# Mutating an antibody Fv against a Lysinibacillus DUF2187 protein

The starting design was an antibody Fv modelled against strands and neighbouring loops of a DUF2187 domain-containing protein from Lysinibacillus. All structures and binding outcomes here were predicted in silico, and none was measured.

Target sequence: MLGNLPPMKFNLGEKVRFTFNGHELVGIVKIADFGGSFEHDYHSYDIFAEDGCFYKHIPEEACRTAE

Starting design, numbered sequentially along each chain: VH: QITLKESGPTLVKPTQTLTLTCTFSGFSLSAAGVIVSWIRQPPGKALEWLALIFYDDDVYNNPSLKSRLTVTKDTSKNQVVLTMTNMDPVDTATYYCARLNRSLHSSYWGQGTLVTVSS VL: DIQMTQSPSSLSTSVGDRVTITCRASQGVINDVAWYQQKPGKAPKLLIYEASNLESGVASRFSGSGSGTDFTFTISSLQPEDVATYFCQQDMKLPLTFGQGTKLEIK

Structure prediction before any mutation:
């Protein structure tokens, strides 16, 4: 079964801005989770942020290009 | 069936360089999202994380050991290699390789190999 | 570095008893804690991930809870095959760090 979701917006290794708990963070995409499973209908990312932490399961909608 | 196996010397002398190889079967190291980690456990003591390597060859080393560790990947052989310089008797431990899942916990472990460092 | 402190360091109890092991992180780790079982001479085995999720194939008597800094691992009814050392691990921040372990024995 092929998924019906659009291609992921962000690539592995890409620097992105994202929002977590009301704070904007910057990090590198380390895992990209293509959505379309029974459990998820959206793309998500695990991001290694500049604060030294891994942020997991970040929805694509919470991410944007870094400026 | 995913399996990991550590191989290398079981006895090294102080100051020598240790090279350990982790060989994988049941999945390809070239697959996206594969993360491999090295962990050690001195006899009777806690586990200590050494390093991990992402699919894109980014390596993160434990800062307490960072100048001593090199981790490389050979996808043609489905192997990850740990090199650890200037071995000391306190480095005596069982060395494990592990495949981490997405959340960075270790879902698949090798059996481990005991490395003894003594004169 | 985030230190993970387990309590107790050892525990001896009877088959059928409820077992509780705790793990405290030196700073908040959200729910990014895993629990492992290790039998002598064997590699660790993952039981619980993301604080409360049971790994596939793991018996339902094992459970975990907690968030932030305080985490609990529970065996609802101890079985003879559960004799092992148990470790927590935080996986939010590098370096990844493990608790010192809790050795569980049967009286």
């Amino acid at each position: 079964m092929l998924g019906n979701l659009p291609p992921m917006k962000f690539n592995l290794g890409e620097k992105v801005r994202f929002t977590f708990n009301g704070h904007e963070l910057v990090g590198i995409v380390k895992i990209a989770d293509f959505g379309g499973s029974f459990e998820h209908d959206y793309h998500s990312y695990d991001i290694f942020a500049e604060d030294g932490c891994f942020y997991k399961h970040i929805p694509e909608e919470a991410c944007r290009t870094a400026e | 069936q995913i399996t990991l196996k550590e191989s290398g010397p079981t006895l090294v002398k102080p100051t020598q360089t240790l090279t350990l190889t982790c060989t994988f079967s049941g999945f390809s190291l070239s697959a996206a999202g594969v993360i491999v980690s090295w962990i050690r456990q001195p006899p009777g003591k806690a586990l200590e994380w050494l390093a991990l390597i992402f699919y894109d060859d980014d390596v993160y080393n434990n800062p307490s050991l960072k100048s001593r560790l090199t981790v490389t990947k050979d996808t043609s052989k489905n192997q990850v290699v740990l090199t650890m310089t200037n071995m000391d008797p306190v480095d005596t431990a069982t060395y494990y390789c592990a495949r981490l899942n997405r959340s960075l916990h270790s879902s698949y472990w090798g059996q481990g190999t005991l490395v003894t460092v003594s004169s | 570095d985030i230190q993970m402190t387990q309590s107790p360091s050892s525990l001896s109890t009877s088959v059928g008893d409820r077992v509780t092991i705790t793990c405290r992180a030196s700073q908040g780790v959200i729910n990014d804690v895993a629990w492992y079982q290790q039998k002598p001479g064997k590699a660790p085995k993952l039981l619980i991930y993301e604080a409360s999720n049971l790994e596939s194939g793991v018996a339902s008597r094992f459970s975990g809870s907690g968030s932030g800094t305080d985490f609990t691992f529970t065996i609802s009814s101890l079985q003879p095959e559960d004799v092992a050392t148990y470790f927590c691990q935080q996986d939010m921040k590098l370096p990844l760090t493990f608790g010192q372990g809790t050795k569980l024995e049967i009286k």

Heavy-chain Asp56 and Asp58 formed salt bridges with target Lys30, while light-chain Asp32 and Asp91 paired with target Lys56. Heavy-chain Arg102 reached target Asp33 and Asp46. CDR-L3 ran alongside target Gly52 to Phe54, and both chains lay against target Phe48 and Phe54. Each step was made on the best design so far, the template, and compared with it.

## Step 1: light-chain K93N and L94N

Lys93 had rested on target Gly52 and Cys53, and Leu94 on target Phe48 and Phe54. The mutations were predicted to destabilize the complex. Asn94 made a backbone hydrogen bond with target Gly52, but packing thinned at both positions, possibly outweighing that bond.

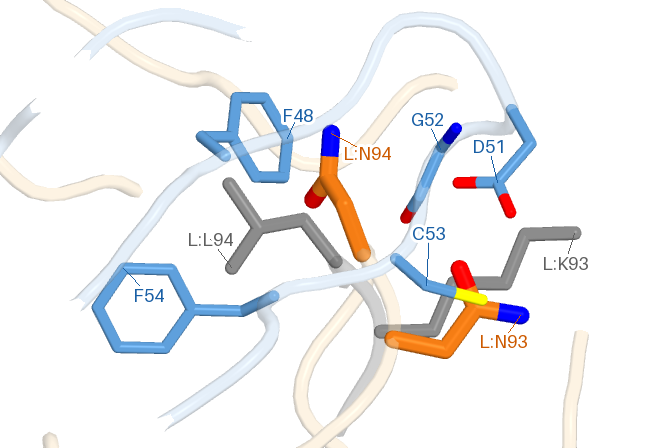
Light-chain K93N and L94N near target Phe48, Gly52 and Cys53, with old side chains gray, new ones orange and target residues blue. These views use one predicted model apiece and draw its polar contacts as dashes; a bond that most other predictions lack is treated as absent in the text.

## Step 2: heavy-chain R102G

Besides its salt bridges, Arg102 had touched target Ile31 and hydrogen-bonded to target His57. The calculation disfavored glycine. No reliable pose emerged, so the loss of those contacts was only a plausible cause.

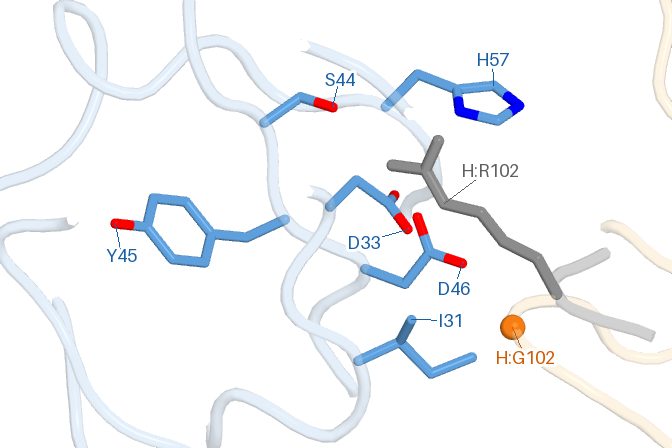
Heavy-chain R102G near target Ile31, Asp33, Asp46 and His57.

## Step 3: heavy-chain Y55S, Y60L and R102G, light-chain D32T

The Arg102 mutation was repeated with changes to Tyr55, which had contacted target Leu12 and Lys30, Tyr60, on target Phe48, and Asp32, paired with target Lys56. Predicted stability was about unchanged, and the template stayed. Leu60 and Thr32 still touched their partners, but salt bridges disappeared. The contacts did not explain how the other mutations offset R102G.

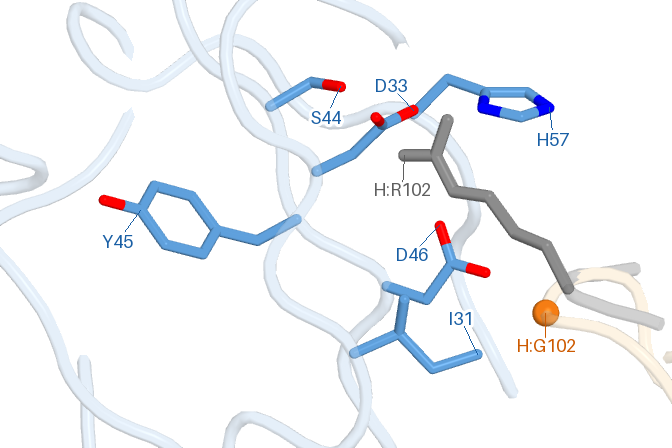
Heavy-chain R102G beside target Ile31, Asp33 and Asp46.

## Step 4: heavy-chain F54Y, Y60I, R102W and L104M

Heavy-chain Phe54 had lain against target Lys30 and Phe54, while Tyr60, Arg102 and Leu104 met target Phe48, Ile31 and Phe54, respectively. The result was a large predicted loss. The complex could not be modelled with confidence, and no single mutation could be blamed.

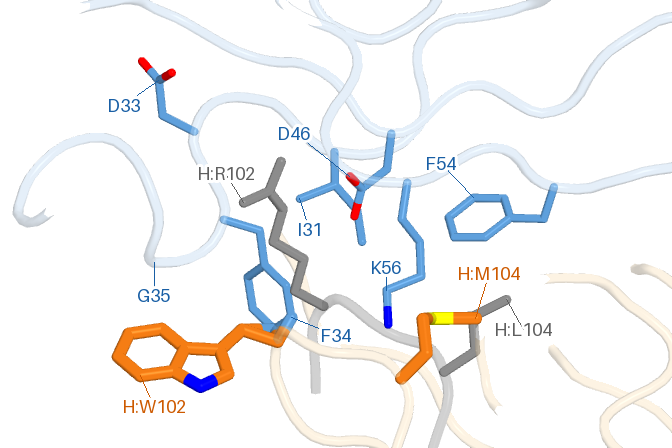
Heavy-chain R102W and L104M near target Ile31, Asp33 and Phe54.

## Step 5: light-chain L94M

Leu94 had sat against target Phe48 and Phe54. Methionine was roughly neutral in the calculation and was not kept. It retained the Phe48 contact, suggesting that another nonpolar side chain could serve there.

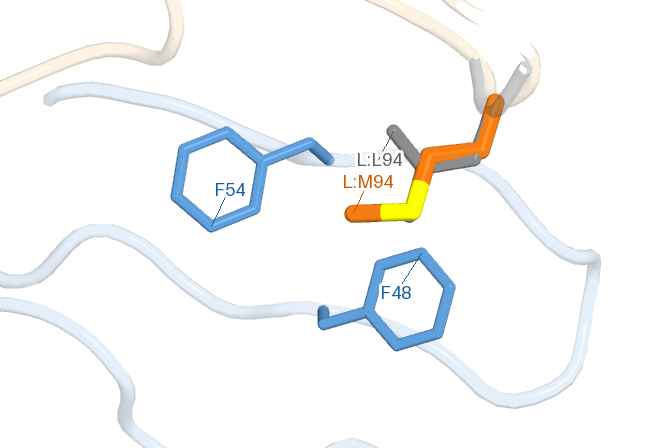
Light-chain L94M beside target Phe48 and Phe54.

## Step 6: heavy-chain R102L, S103Q and L104M, light-chain M92I

Arg102 had paired with the target aspartates, Ser103 had hydrogen-bonded through its backbone to target Lys56, and Leu104 and Met92 had covered target Phe54 and Cys53, respectively. The set was disfavored by the calculation. With no dependable pose, the cause remained open.

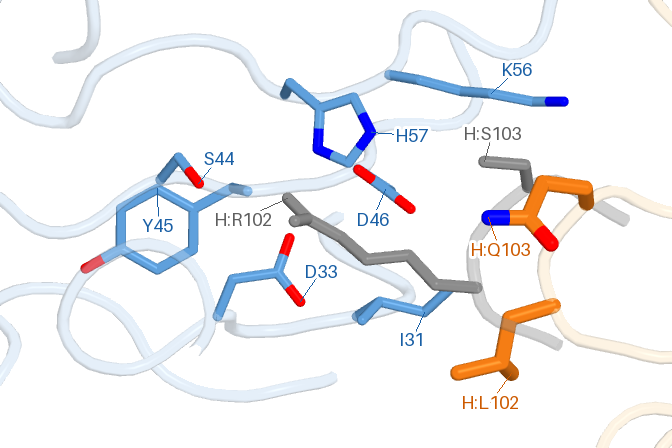
Heavy-chain R102L and S103Q near target Asp33, Asp46 and Lys56.

## Step 7: light-chain K93S and L94N

Lys93 and Leu94 had together covered target Gly52, Cys53, Phe48 and Phe54. Predicted binding hardly moved, leaving the template in place. Ser93 only grazed the target, and Asn94 bonded backbone to backbone with target Gly52. Serine thus appeared better tolerated at 93 than the asparagine of step 1, although their contacts were alike.

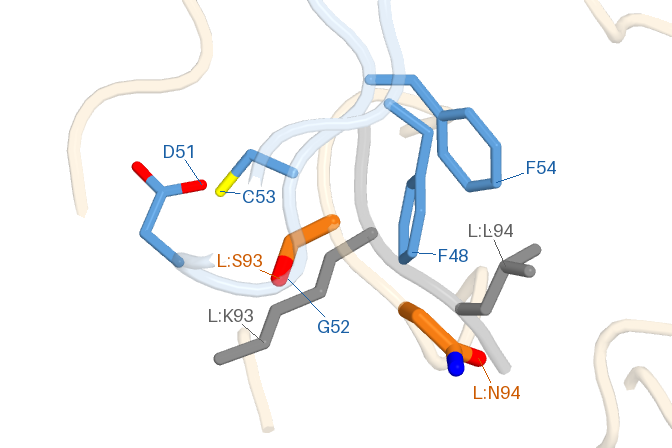
Light-chain K93S and L94N near target Phe48, Gly52 and Cys53.

## Step 8: heavy-chain V36L and S103G

Val36 had made no consistent target contact, and the Ser103 backbone had bonded to target Lys56. The pair was predicted to stabilize the complex and entered the template. Gly103 only brushed the target, Leu36 made no lasting contact, and light-chain Glu50 gained a salt bridge with target Lys56. The CDR-H3 loop may have settled differently, but neither mutation was tested alone.

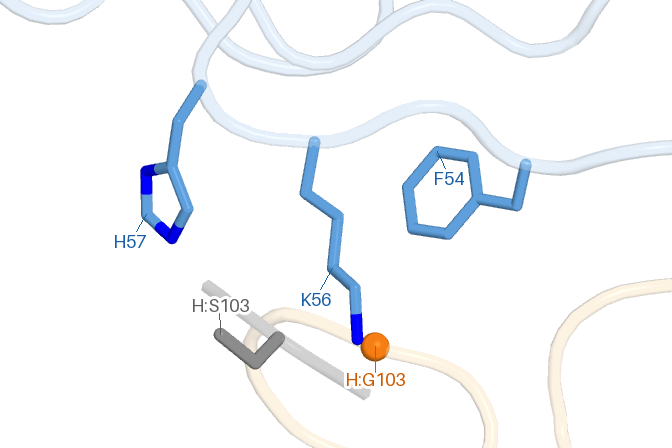
Heavy-chain S103G near target Phe54, Lys56 and His57.

## Step 9: heavy-chain A32E

Heavy-chain Ala32 had scarcely reached target Leu12. The calculation showed no clear preference, so alanine stayed. Glu32 lay against Leu12 and hydrogen-bonded to the backbone of target Ala32, a benefit perhaps cancelled by the cost of stripping water from a carboxylate.

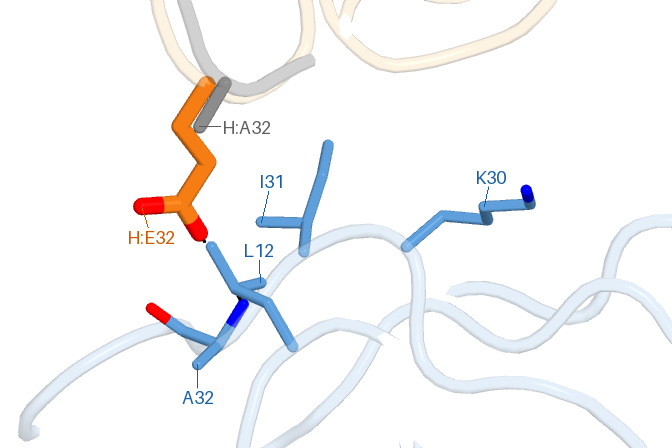
Heavy-chain A32E beside target Leu12, Ile31 and Ala32.

## Step 10: heavy-chain R102W and G103F

Arg102 had contacted target Ile31, Asp33 and Asp46, while Gly103 skimmed target Phe54 and Lys56. These mutations were predicted to destabilize the complex strongly. Trp102 kept the Ile31 contact without the salt bridges, and Phe103 pressed against target Lys56 and His57. The added bulk may have suited this largely polar patch poorly.

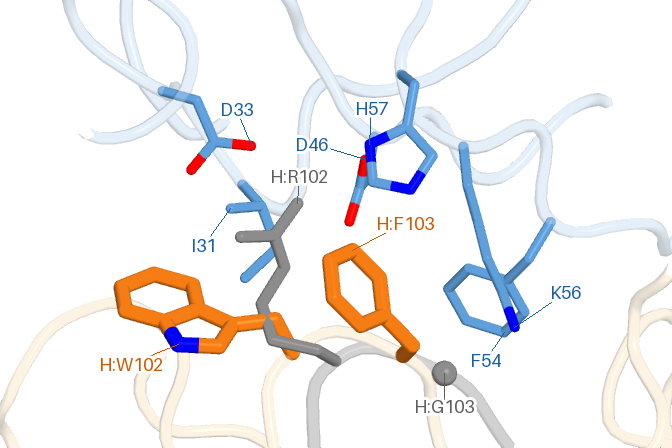
Heavy-chain R102W and G103F near target Ile31, Lys56 and His57.

## Step 11: light-chain K93F

Lys93 had leaned on target Cys53. Phenylalanine brought a large predicted loss. It still touched Cys53, but light-chain Met92 no longer did, and target Lys56 exchanged light-chain Glu50 for Asp91 as a partner. The rigid ring may have disturbed the seating of CDR-L3.

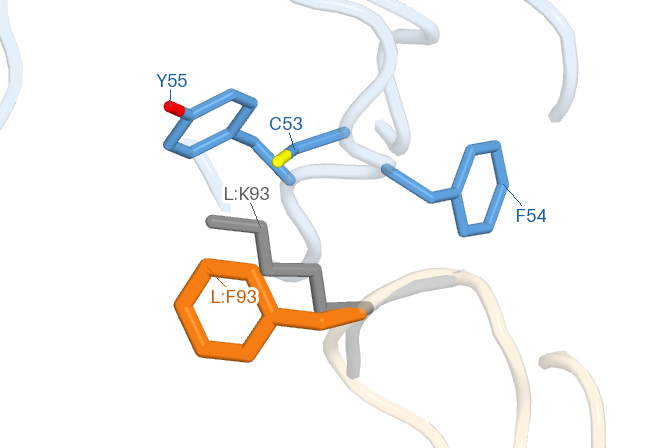
Light-chain K93F near target Cys53, Phe54 and Tyr55, with the old binder laid onto the new pose.

## Step 12: heavy-chain D58Y

Asp58 had formed a salt bridge with target Lys30. The calculation strongly disfavored tyrosine. The neutral ring hardly reached the lysine, so the missing charge pair was a likely cause.

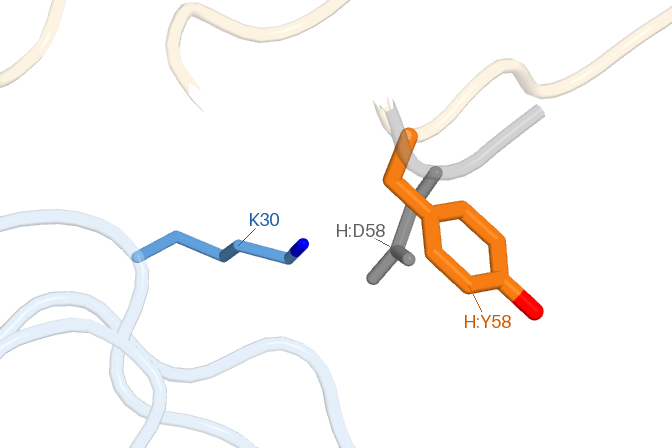
Heavy-chain D58Y beside target Lys30.

## Step 13: light-chain M92L

Met92 had touched target Cys53 and shared a backbone hydrogen bond with target Phe54. Leucine gave a predicted gain and was carried forward. Those contacts persisted, and light-chain Ile30 now reached target Tyr55, although light-chain Glu50 lost its salt bridge. The less flexible leucine may have seated the light chain more snugly.

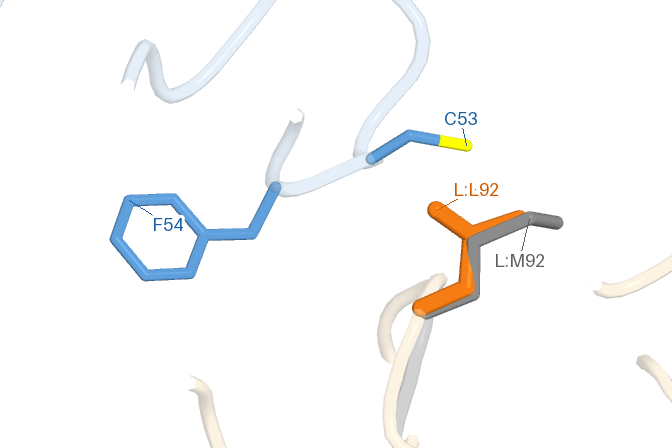
Light-chain M92L beside target Cys53 and Phe54.

## Step 14: heavy-chain D56S

Asp56 had also paired with target Lys30. Serine was predicted to destabilize the complex. It made no persistent target contact, and a new hydrogen bond from heavy-chain Tyr60 to that lysine apparently could not replace the charge pair.

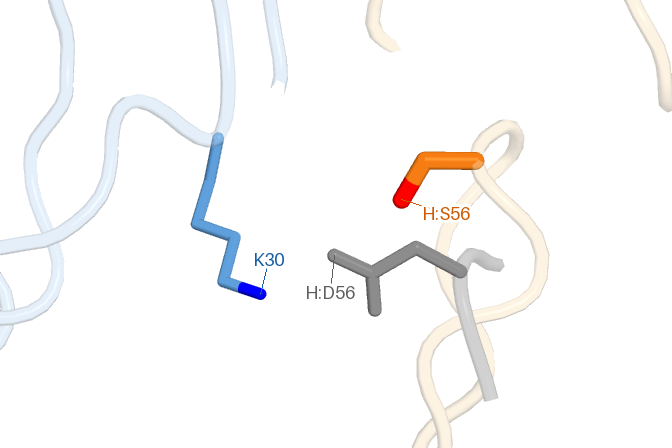
Heavy-chain D56S beside target Lys30.

## Step 15: heavy-chain G33M and Y55W, light-chain D32W and K93F

Gly33 had grazed target Lys30 and Ile31, and Tyr55 had bonded to the Lys30 backbone. Asp32 and Lys93 had met target Lys56 and Cys53, respectively. A large predicted loss followed, without a trustworthy pose. Crowding was possible, and K93F had already been costly alone.

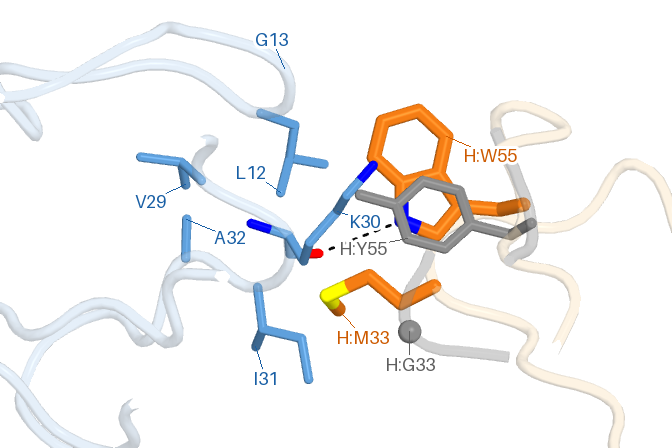
Heavy-chain G33M and Y55W near target Leu12, Lys30 and Ile31.

## Step 16: heavy-chain A31T, A32E and N101D, light-chain L94V

Ala31 and Asn101 had lacked stable target contacts, and heavy-chain Ala32 had brushed target Leu12. Leu94 had touched target Phe48 and bonded to the target Gly52 backbone. The calculation favored the combination, which became the template. Glu32 repeated its step 9 contacts and added target Ile31, while Val94 kept leucine's contacts and also nestled against Gly52. Thr31 and Asp101 did not engage the target. Closer packing may have helped, but the credit could not be divided, and A32E alone had been neutral earlier.

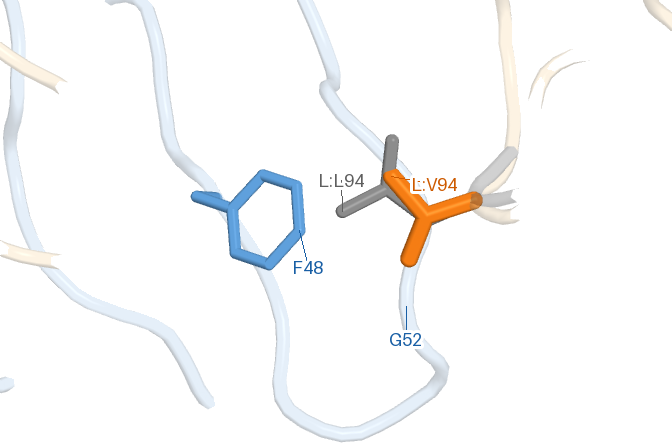
Light-chain L94V beside target Phe48 and Gly52.

## Step 17: light-chain D91A

In this template, Asp91 had no regular target contact. Alanine was predicted to stabilize the complex and was kept. It made no steady contact either, but light-chain Lys93 gained packing against target Gly52, and heavy-chain Arg102 traded its salt bridges for a backbone hydrogen bond to target Lys56. Removing an acid with no target partner may have let nearby loops relax.

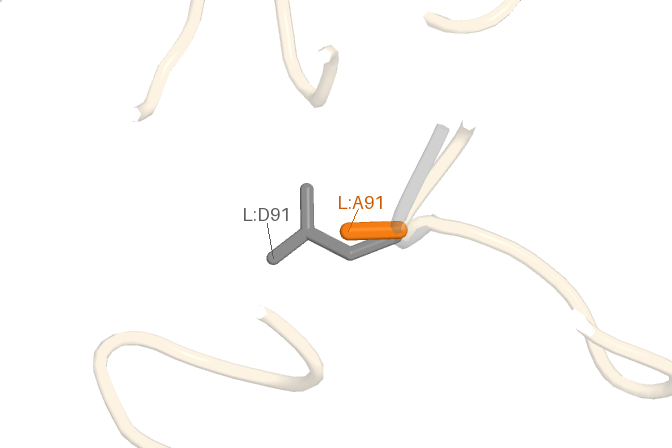
Light-chain D91A, with no target residue close enough to be drawn.

## The final design

Step 17 gave the best design overall, a large predicted gain over the start. It carried heavy-chain A31T, A32E, V36L, N101D and S103G, and light-chain D91A, M92L and L94V.

Final sequence: VH: QITLKESGPTLVKPTQTLTLTCTFSGFSLSTEGVILSWIRQPPGKALEWLALIFYDDDVYNNPSLKSRLTVTKDTSKNQVVLTMTNMDPVDTATYYCARLDRGLHSSYWGQGTLVTVSS VL: DIQMTQSPSSLSTSVGDRVTITCRASQGVINDVAWYQQKPGKAPKLLIYEASNLESGVASRFSGSGSGTDFTFTISSLQPEDVATYFCQQALKVPLTFGQGTKLEIK

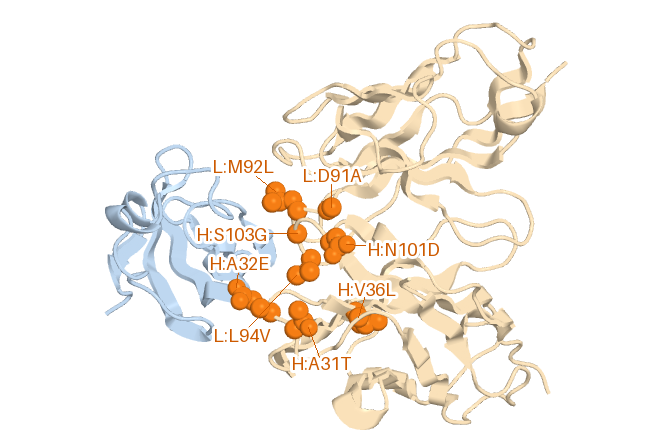
The whole final complex, with the target pale blue, the binder pale orange and side chains that differ from the start as orange spheres.

## What this target wanted from a binder

The predictions favored acids at heavy-chain 56 and 58 around target Lys30, since replacing either alone was a loss. Heavy-chain Phe54 and Tyr55 flanked that lysine, and heavy-chain Glu32 reached the nearby target backbone. Target Lys56 ended up paired with light-chain Asp32 and Glu50, while alanine was favored over a further acid at light-chain 91.

Nonpolar and aromatic side chains covered the target's rings: heavy-chain Phe54 and Tyr60 on target Phe48, heavy-chain Leu104 on target Phe54, and light-chain Ile30 on target Phe20 and Tyr55. The favored CDR-L3 made backbone hydrogen bonds with target Gly52 and Phe54, with leucine at 92, lysine at 93 and valine at the fairly tolerant position 94.

The predictions argued against aromatic rings at light-chain 93 and heavy-chain 58 and, from combined mutations only, against large hydrophobic residues at heavy-chain 102 and 103. Arginine remained the safest choice at 102, although its salt bridges were absent from the most favored complex.